# Fitting a helical minibinder to a YceI family protein

This site on a YceI family protein from Bacteroidia mixes greasy leucine and methionine side chains with polar groups and charged lysines, much of it on loops. A binder has to cover the nonpolar surface without leaving polar groups cut off from both water and partners.

Target sequence: MKRAINLLLLITLPLFSAIHAENVTVDQKQSKIEVTGTSTLHDWELSTSAINGTSSIAKNGNGQIEISNTKITIKSTDLKSGNSGLDKKAYEALMTDKHANITFVQTAMVEVAEKNGEFTAKVSGNLVIAGKSKPATITIKGQALQNSYKISGNVPLKMTEFGIEPPKAMMGTIKSGDDIVVKFDTYLK

Starting binder, 64 residues: DTEKIVRKIRDYLRRIERADRERNAEASDDDFDDLEVVVEWLKNSKDEEKQKLKARAERILRRR

Predicted complex (target, then binder):
């Protein structure tokens, strides 16, 4: 082991890193995820506020926003359209009996500049939908508030990239398009 | 094509209505799910024919 001088430097560096880390949780009352897509009849939307999310978001000593350890979990049957027929079609496509959750788990820390409380980040992680895991990079817009972070963004996806067959109704008369957009507007505190 | 879709909805409703009247088969859970989608699609239409199709679908749904 190195003697006293090296130990003092190591102790100060880890303590500053720990002090700058801030564990935050999604405030479900103020947060929403919306999934939108198309069909031969009309555009459709599924949404939920039941978002189980945690992250480490902190401003470091250089004034940069650090984002790490993000884990988002949504129970797929918490997604609702307001129409039970649409919901059942979605749950069949998502195979919710076999795969109850949609998850995103961040895989790399990101550090970004902040201007006037605002920042933009590209967060890389593994996205699991209908039991299929794929790497994804999600662009977020963030705002540092007094006691929280407001995080928003849009994620364009294709159902077929996750092995999901776009739903059909009335023997194929009504077909969902493959392209969907996941929009999130979340508060973490 | 909207007119083509309307004809397919009409044929679909007629098939369910006939099966129910003849007491040979009940509408499936998939049929009821599809009917709910049809009602949603037609809910804001001002077209008289489309509103009549919506009313027929709603009648089938009420029998569940």
């Amino acid at each position: 082991m190195k003697r006293a001088i090296n130990l003092l430097l190591l102790i100060t560096l880890p303590l500053f890193s720990a002090i700058h880390a801030e564990n935050v949780t999604v405030d479900q009352k103020q947060s929403k995820i919306e999934v939108t897509g198309t069909s031969t009849l009309h555009d459709w939307e599924l949404s939920t506020s039941a978002i189980n999310g945690t992250s480490s978001i902190a401003k470091n000593g250089n004034g940069q926003i650090e984002i790490s350890n993000t884990k988002i979990t949504i129970k797929s049957t918490d997604l609702k359209s307001g129409n039970s027929g649409l919901d059942k079609k979605a749950y069949e496509a998502l195979m919710t009996d076999k795969h109850a959750n949609i998850t995103f788990v961040q895989t790399a820390m990101v550090e970004v500049a902040e201007k006037n409380g605002e920042f933009t980040a590209k967060v890389s992680g593994n996205l699991v939908i209908a039991g299929k895991s794929k790497p994804a990079t999600i662009t977020i817009k963030g705002q540092a508030l007094q006691n929280s972070y407001k995080i928003s963004g849009n994620v364009p996806l294709k159902m077929t990239e996750f092995g999901i067959e776009p739903p059909k109704a009335m023997m194929g008369t009504i077909k969902s398009g493959d392209d969907i957009v996941v929009k999130f507007d979340t508060y973490l505190k | 094509d909207t007119e083509k879709i309307v004809r397919k909805i009409r044929d679909y409703l007629r098939r369910i209505e006939r099966a129910d009247r003849e007491r040979n088969a009940e509408a499936s859970d998939d049929d009821f799910d599809d009917l709910e989608v049809v009602v949603e699609w037609l809910k804001n239409s001002k077209d008289e024919e489309k509103q009549k199709l919506k009313a027929r679908a709603e009648r089938i749904l009420r029998r569940r």

The binder's first helix meets target L41, M170 and T173, while its second runs along target N83 to K89 and also reaches L41, H42, A169 and M170. Each candidate mutates the parent, the best design so far, and is compared with it. All structures and binding effects here are predicted by computation, not measured in a laboratory.

## 1. R15T+D33F

How does R15T+D33F compare with the starting design?

Prediction: It ranks about the same and is not kept. Binder F33 lies against target G85 and K88 as D33 did, losing both a salt bridge to K88 and a repulsion from target E92, effects that may cancel. Binder T15 gives up a glancing contact with target M171.

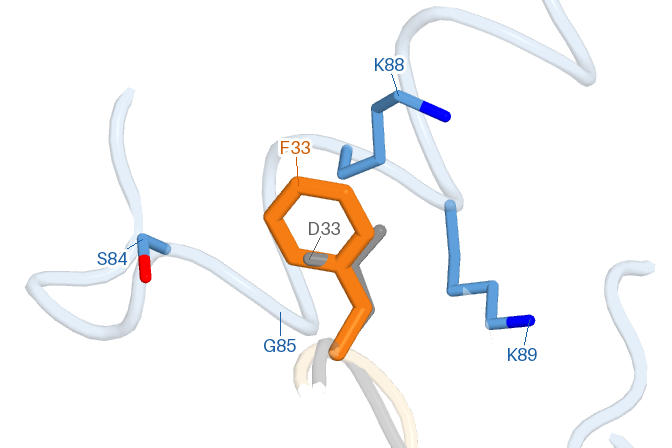
D33F near target G85, K88 and K89, with the old side chain gray, the new one orange and target residues blue. These views use one predicted model apiece and draw its polar contacts as dashes; the text goes by what most predictions agree on, which may be fewer bonds.

## 2. I9M+D33E+D34E+E36D

What follows from the conservative mutations I9M+D33E+D34E+E36D?

Prediction: The candidate ranks worse and is dropped. In the parent, binder I9 and D34 touch target M170, D33 pairs with target K88, and E36 hydrogen-bonds to target S84. The candidate cannot be placed reliably on the target, so the cause is unresolved.

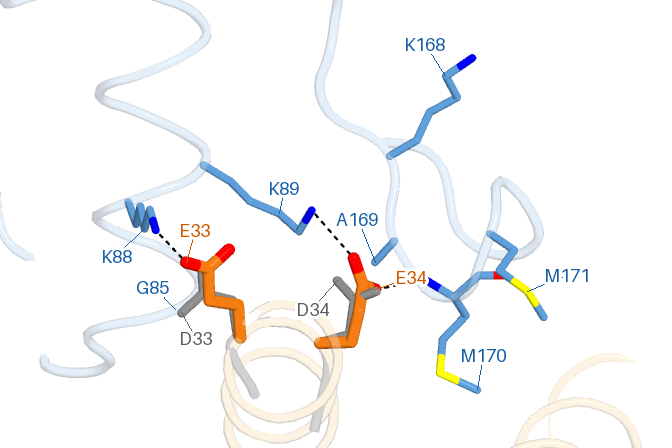
D34E and D33E near target K88, K89 and M170.

## 3. E36N+E40F

What does E36N+E40F do on the second helix?

Prediction: The ranking holds steady, and the parent stays. Binder N36 keeps the backbone hydrogen bond to target N83 but loses contact with S84 and G85. Binder F40, like the glutamate before it, rests only on target N83.

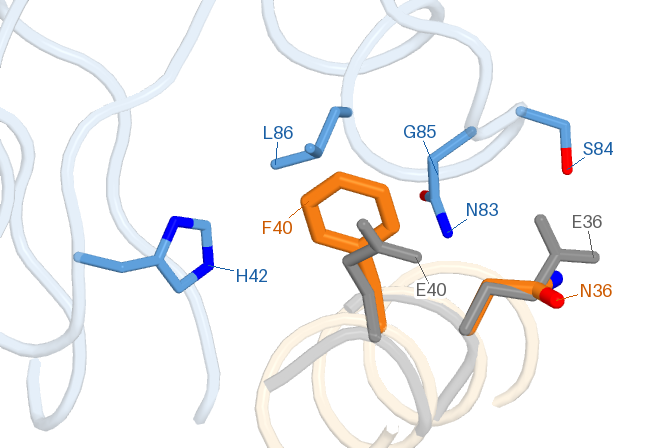
E36N and E40F near target H42, N83 and S84.

## 4. I9V+E36Q

Where does I9V+E36Q land?

Prediction: It ranks level with the parent, which stays. The smaller binder V9 still reaches target M170. Binder Q36 keeps the hydrogen bonds to target N83 and S84 and adds one to the G85 backbone, suggesting that position 36 needs no charge.

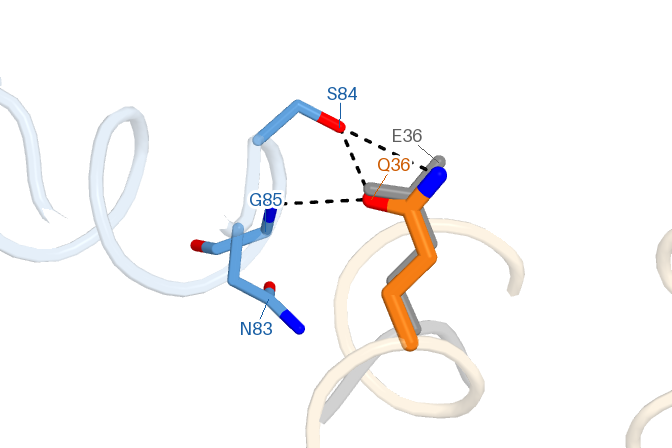
E36Q beside target N83, S84 and G85.

## 5. D34Y+E36T

How does D34Y+E36T fare?

Prediction: It ranks lower and is set aside. Binder D34 had a salt bridge to target K89 and a hydrogen bond to the M170 backbone, while binder E36 bonded to target S84. Tyrosine may fit poorly by that loop, but without a dependable modelled complex neither mutation can be blamed.

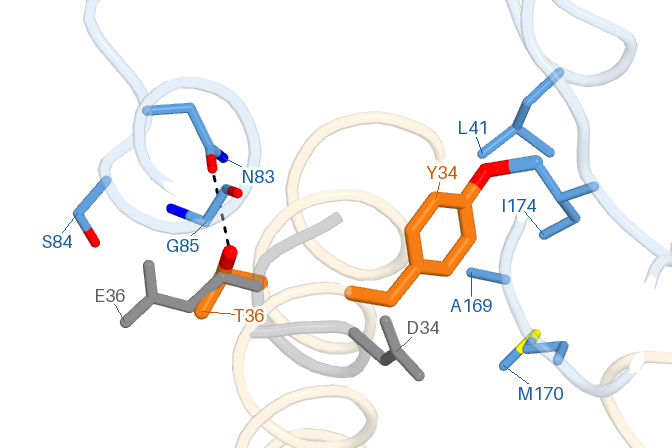
D34Y and E36T near target N83, S84, A169 and M170.

## 6. D33H+D34V+E36T+W41F

What comes of D33H+D34V+E36T+W41F?

Prediction: The rank is essentially unchanged, so nothing carries forward. Binder H33 and V34 keep their packing but lose the salt bridges, and F41 loses target H42. New links may compensate: binder D30 pairs with target K89, and binder T36 hydrogen-bonds to target N83 and the G85 backbone.

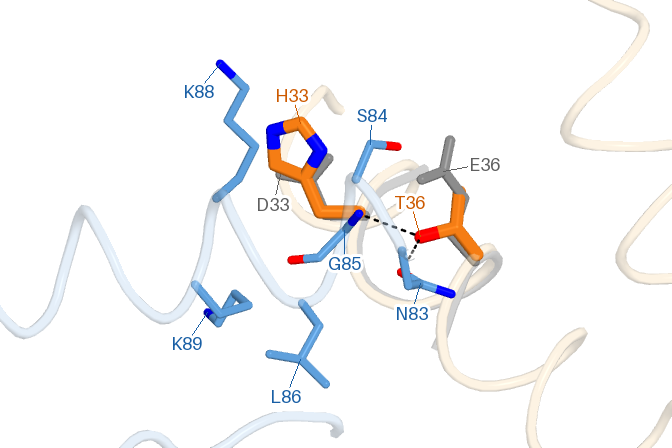
E36T and D33H near target N83, G85 and K88.

## 7. D34K+V38I

Does D34K+V38I shift the ranking?

Prediction: It ranks worse and is discarded. Binder V38 only grazed target M170, whereas D34 paired with target K89. A lysine there could repel K89, though the complex is too uncertain to show this or separate the mutations.

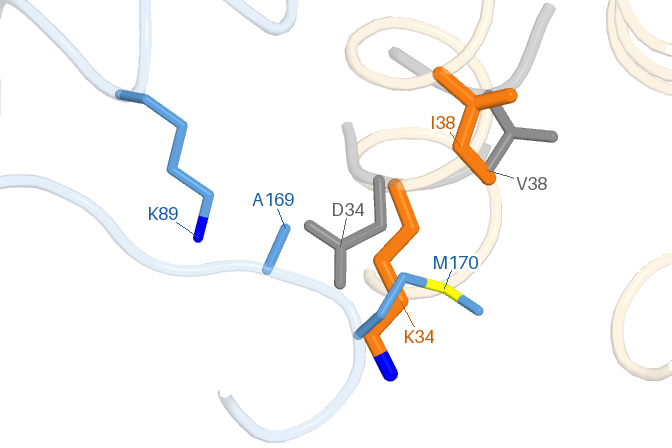
D34K and V38I near target K89, A169 and M170.

## 8. K8R+D33E

What happens with the charge-preserving K8R+D33E?

Prediction: Candidate and parent rank alike, and the parent remains. Binder R8 rests on target T173 as lysine did. Binder E33 still touches target K88, without the salt bridge, and remains near the like-charged target E92.

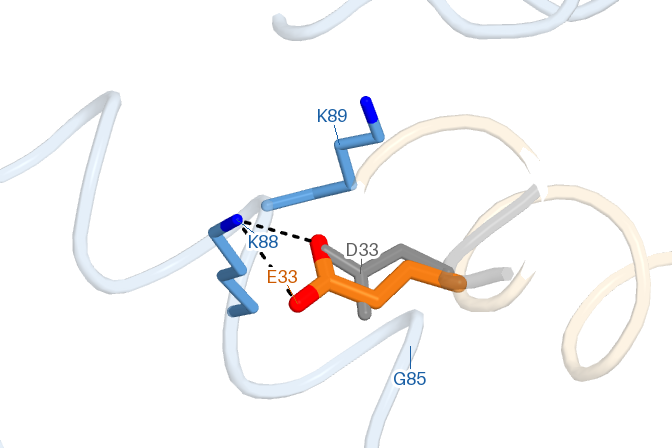
D33E beside target G85, K88 and K89.

## 9. Y12F+D34P

How does the binder respond to Y12F+D34P?

Prediction: This pair ranks lower and is left behind. Both original residues lay against target M170, and no trustworthy arrangement emerges for their replacements. Proline removes the carboxylate and may distort the second helix, but its effect is not isolated.

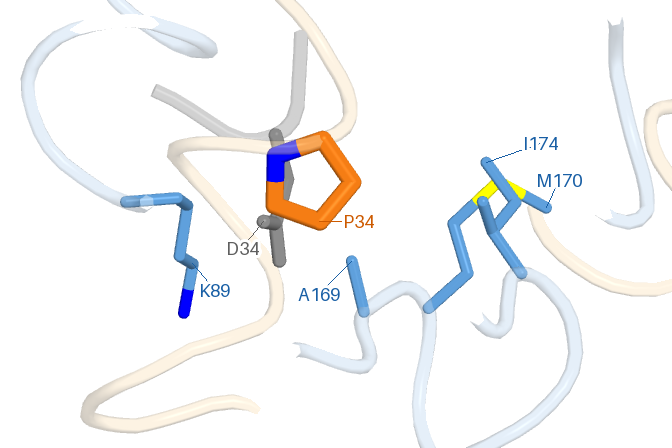
D34P near target K89, A169 and M170.

## 10. D34E+E40L

Where does D34E+E40L place?

Prediction: It roughly ties with the parent, which stays. Binder E34 reproduces aspartate's bonds to target K89 and the M170 backbone, so the longer acid can fit. Binder L40 touches target L86 as well as N83, with no evident net benefit.

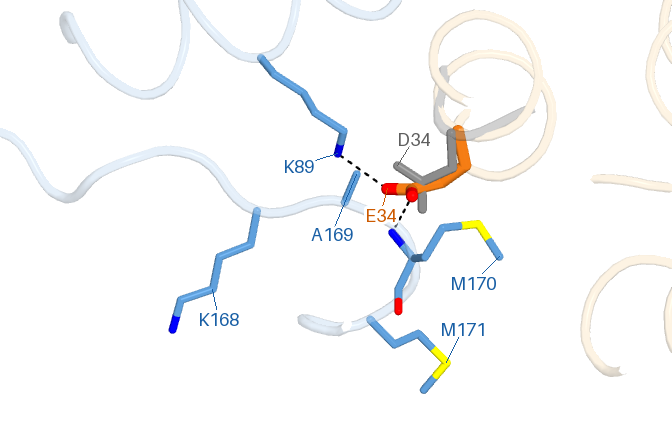
D34E beside target K89, A169 and M170.

## 11. D30E+E40W

What is the effect of D30E+E40W?

Prediction: It ranks far better and becomes the parent. Binder E40 touched only target N83, whereas W40 spreads across H42, W44, N83 and L86. Its broad indole ring plausibly buries surface that the earlier phenylalanine and leucine could not span. Binder position 30 also trades a repulsion from target E92 for a salt bridge to K89, so neither mutation earns sole credit.

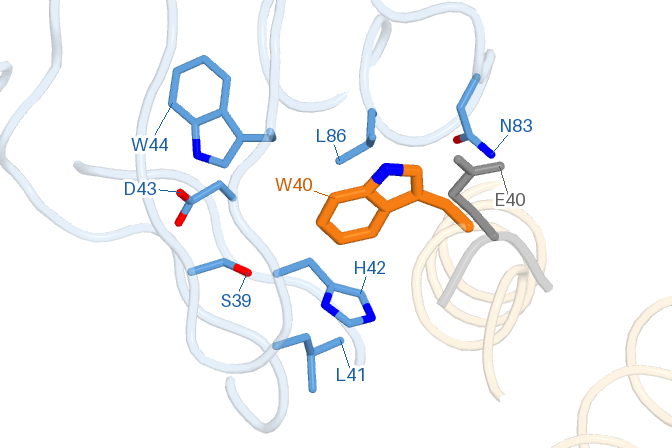
E40W among target H42, W44, N83 and L86.

## 12. R14E+D31Q+D33A+W41L

How does R14E+D31Q+D33A+W41L compare with this new parent?

Prediction: It ranks higher, and all four mutations carry forward. Binder L41 keeps target L41 and H42, loses a backbone hydrogen bond and gains the nonpolar target I174. Binder A33 sheds its salt bridge to target K88 and its repulsion from E92, both of which binder E30 picks up. Binder positions 14 and 31 make no lasting contact. Improved nonpolar fit is one possible explanation.

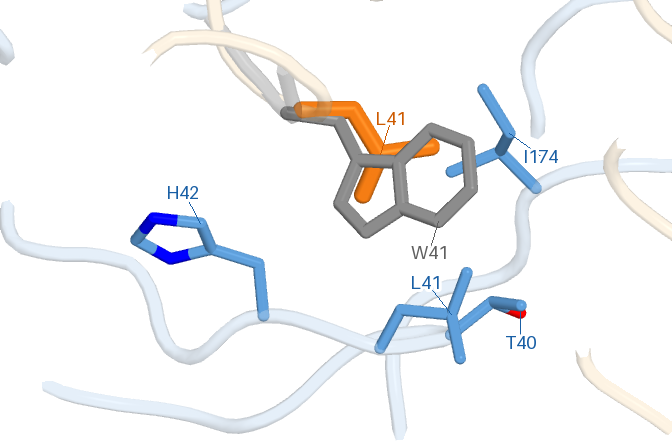
Binder W41L near target T40, L41, H42 and I174.

## 13. V37I+L42F

What does V37I+L42F change?

Prediction: The candidate ranks better and takes over as parent. Binder I37 stays on target G85 and L86 while exchanging A169 and I174 for K89 and M170. Its extra carbon may fill the gap between the target's helix and loop more snugly. Binder F42 has no persistent target contact but could act through the binder's fold.

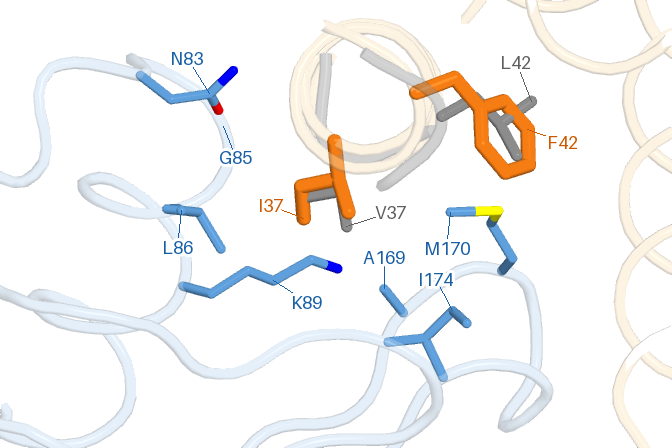
V37I and L42F with target G85, L86, K89 and M170.

## 14. Y12F+E30I+A33S+I37L

How does Y12F+E30I+A33S+I37L rank?

Prediction: Far worse, so the parent stays. Binder L37 and I9 both lose target M170, F12 loses target M171, S33 only skims the target helix, and I30 makes no stable contact. Binder E36 gains hydrogen bonds, but these apparently cannot offset the looser packing around the methionines.

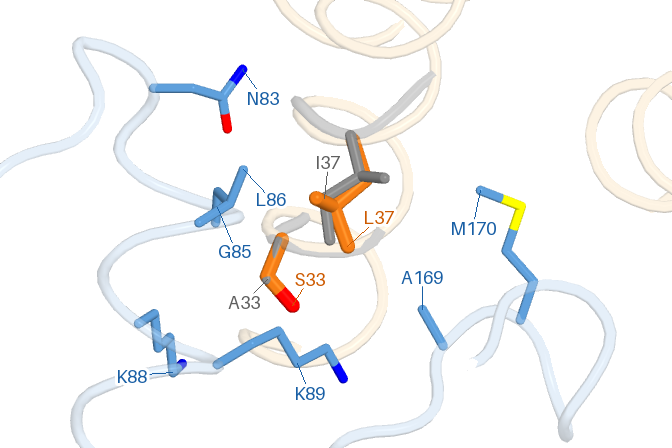
I37L and A33S near target G85, L86, K88 and M170.

## 15. T2R+S28T

Does T2R+S28T make a difference?

Prediction: The rank hardly moves, and neither mutation is kept. Binder R2 lies against target L41 as threonine did, while binder loop position 28 has no regular target contact either way.

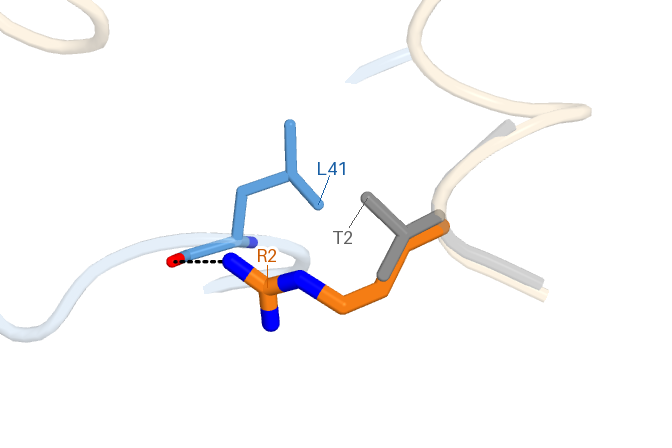
T2R beside target L41.

## 16. I9L+E30R+A33L+I37L

What results from I9L+E30R+A33L+I37L?

Prediction: It ranks far lower and is rejected. Binder I9 and I37 had touched target M170, A33 sat against target G85 and K88, and E30 lay near the target lysines. Altered packing or charge repulsion could contribute, but no reliable complex is available to tell.

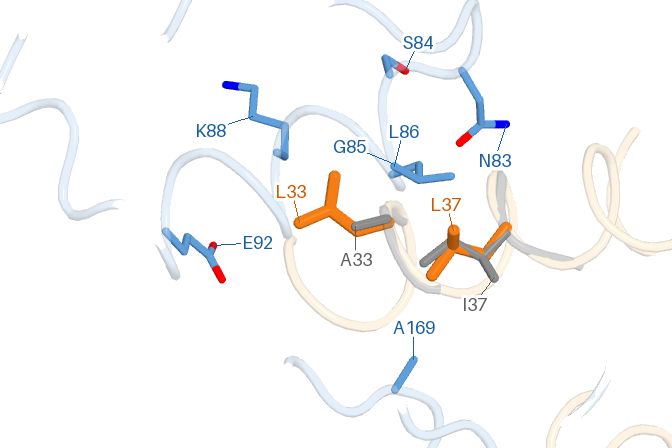
I37L and A33L near target G85, L86 and K88.

## 17. K4A+K50E

What does replacing two lysines, K4A+K50E, do?

Prediction: It ranks on a par with the parent, which is retained. These positions, on the binder's first and third helices, have no sustained target contact before or after.

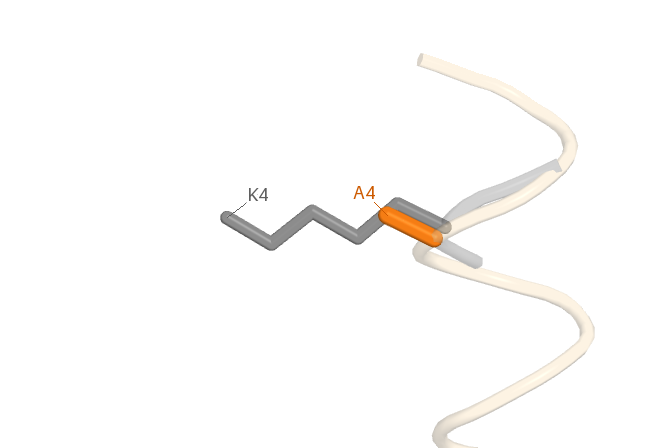
K4A, with no target residue close enough to draw.

## 18. E22S+E58Q

How does removing two acids, E22S+E58Q, turn out?

Prediction: The ranking is much the same, and the parent stands. Neither binder position, again on the first and third helices, engages the target in either form.

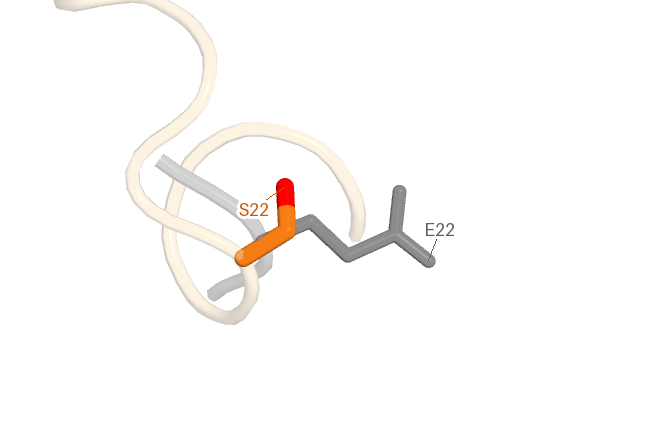
E22S, with no target residue near enough to show.

## The resulting design

Candidate 13 is the best overall and ranks far better than the start, with a confidently predicted interface. It carries R14E+D30E+D31Q+D33A+V37I+E40W+W41L+L42F.

Final sequence: DTEKIVRKIRDYLERIERADRERNAEASDEQFADLEIVVWLFKNSKDEEKQKLKARAERILRRR

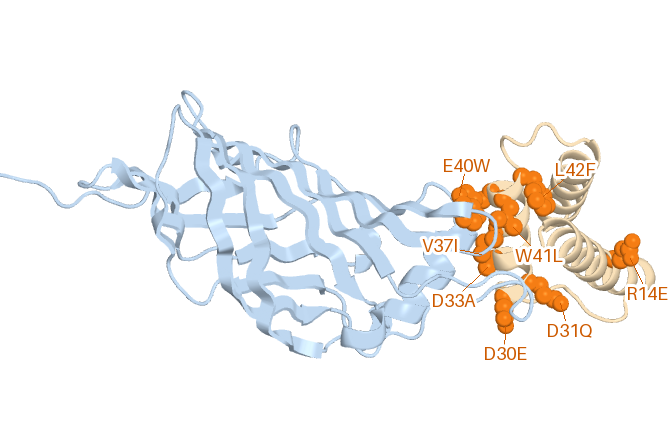
The whole final complex, with the target pale blue, the binder pale orange and side chains that differ from the start as orange spheres.

## What this target wants

The predictions favor a shaped nonpolar face on the binder's second helix: tryptophan at 40 spanning target H42 to W44, N83 and L86, isoleucine at 37 between target L86 and M170, and leucine at 41 against target H42 and I174. On the first helix, binder I9 and Y12 cover the target methionines. Because mutations came in groups, these individual preferences are inferences.

At binder position 34, an acid suits target K89 and the M170 backbone, although valine is tolerated in one combination. Alanine suffices at 33, and 36 accepts several polar side chains.

The predictions discourage loosening the packing around target M170. Both candidates with leucine at binder 37 rank far worse, and those with tyrosine, lysine or proline at 34 rank worse. Changing only charges away from the interface makes little predicted difference.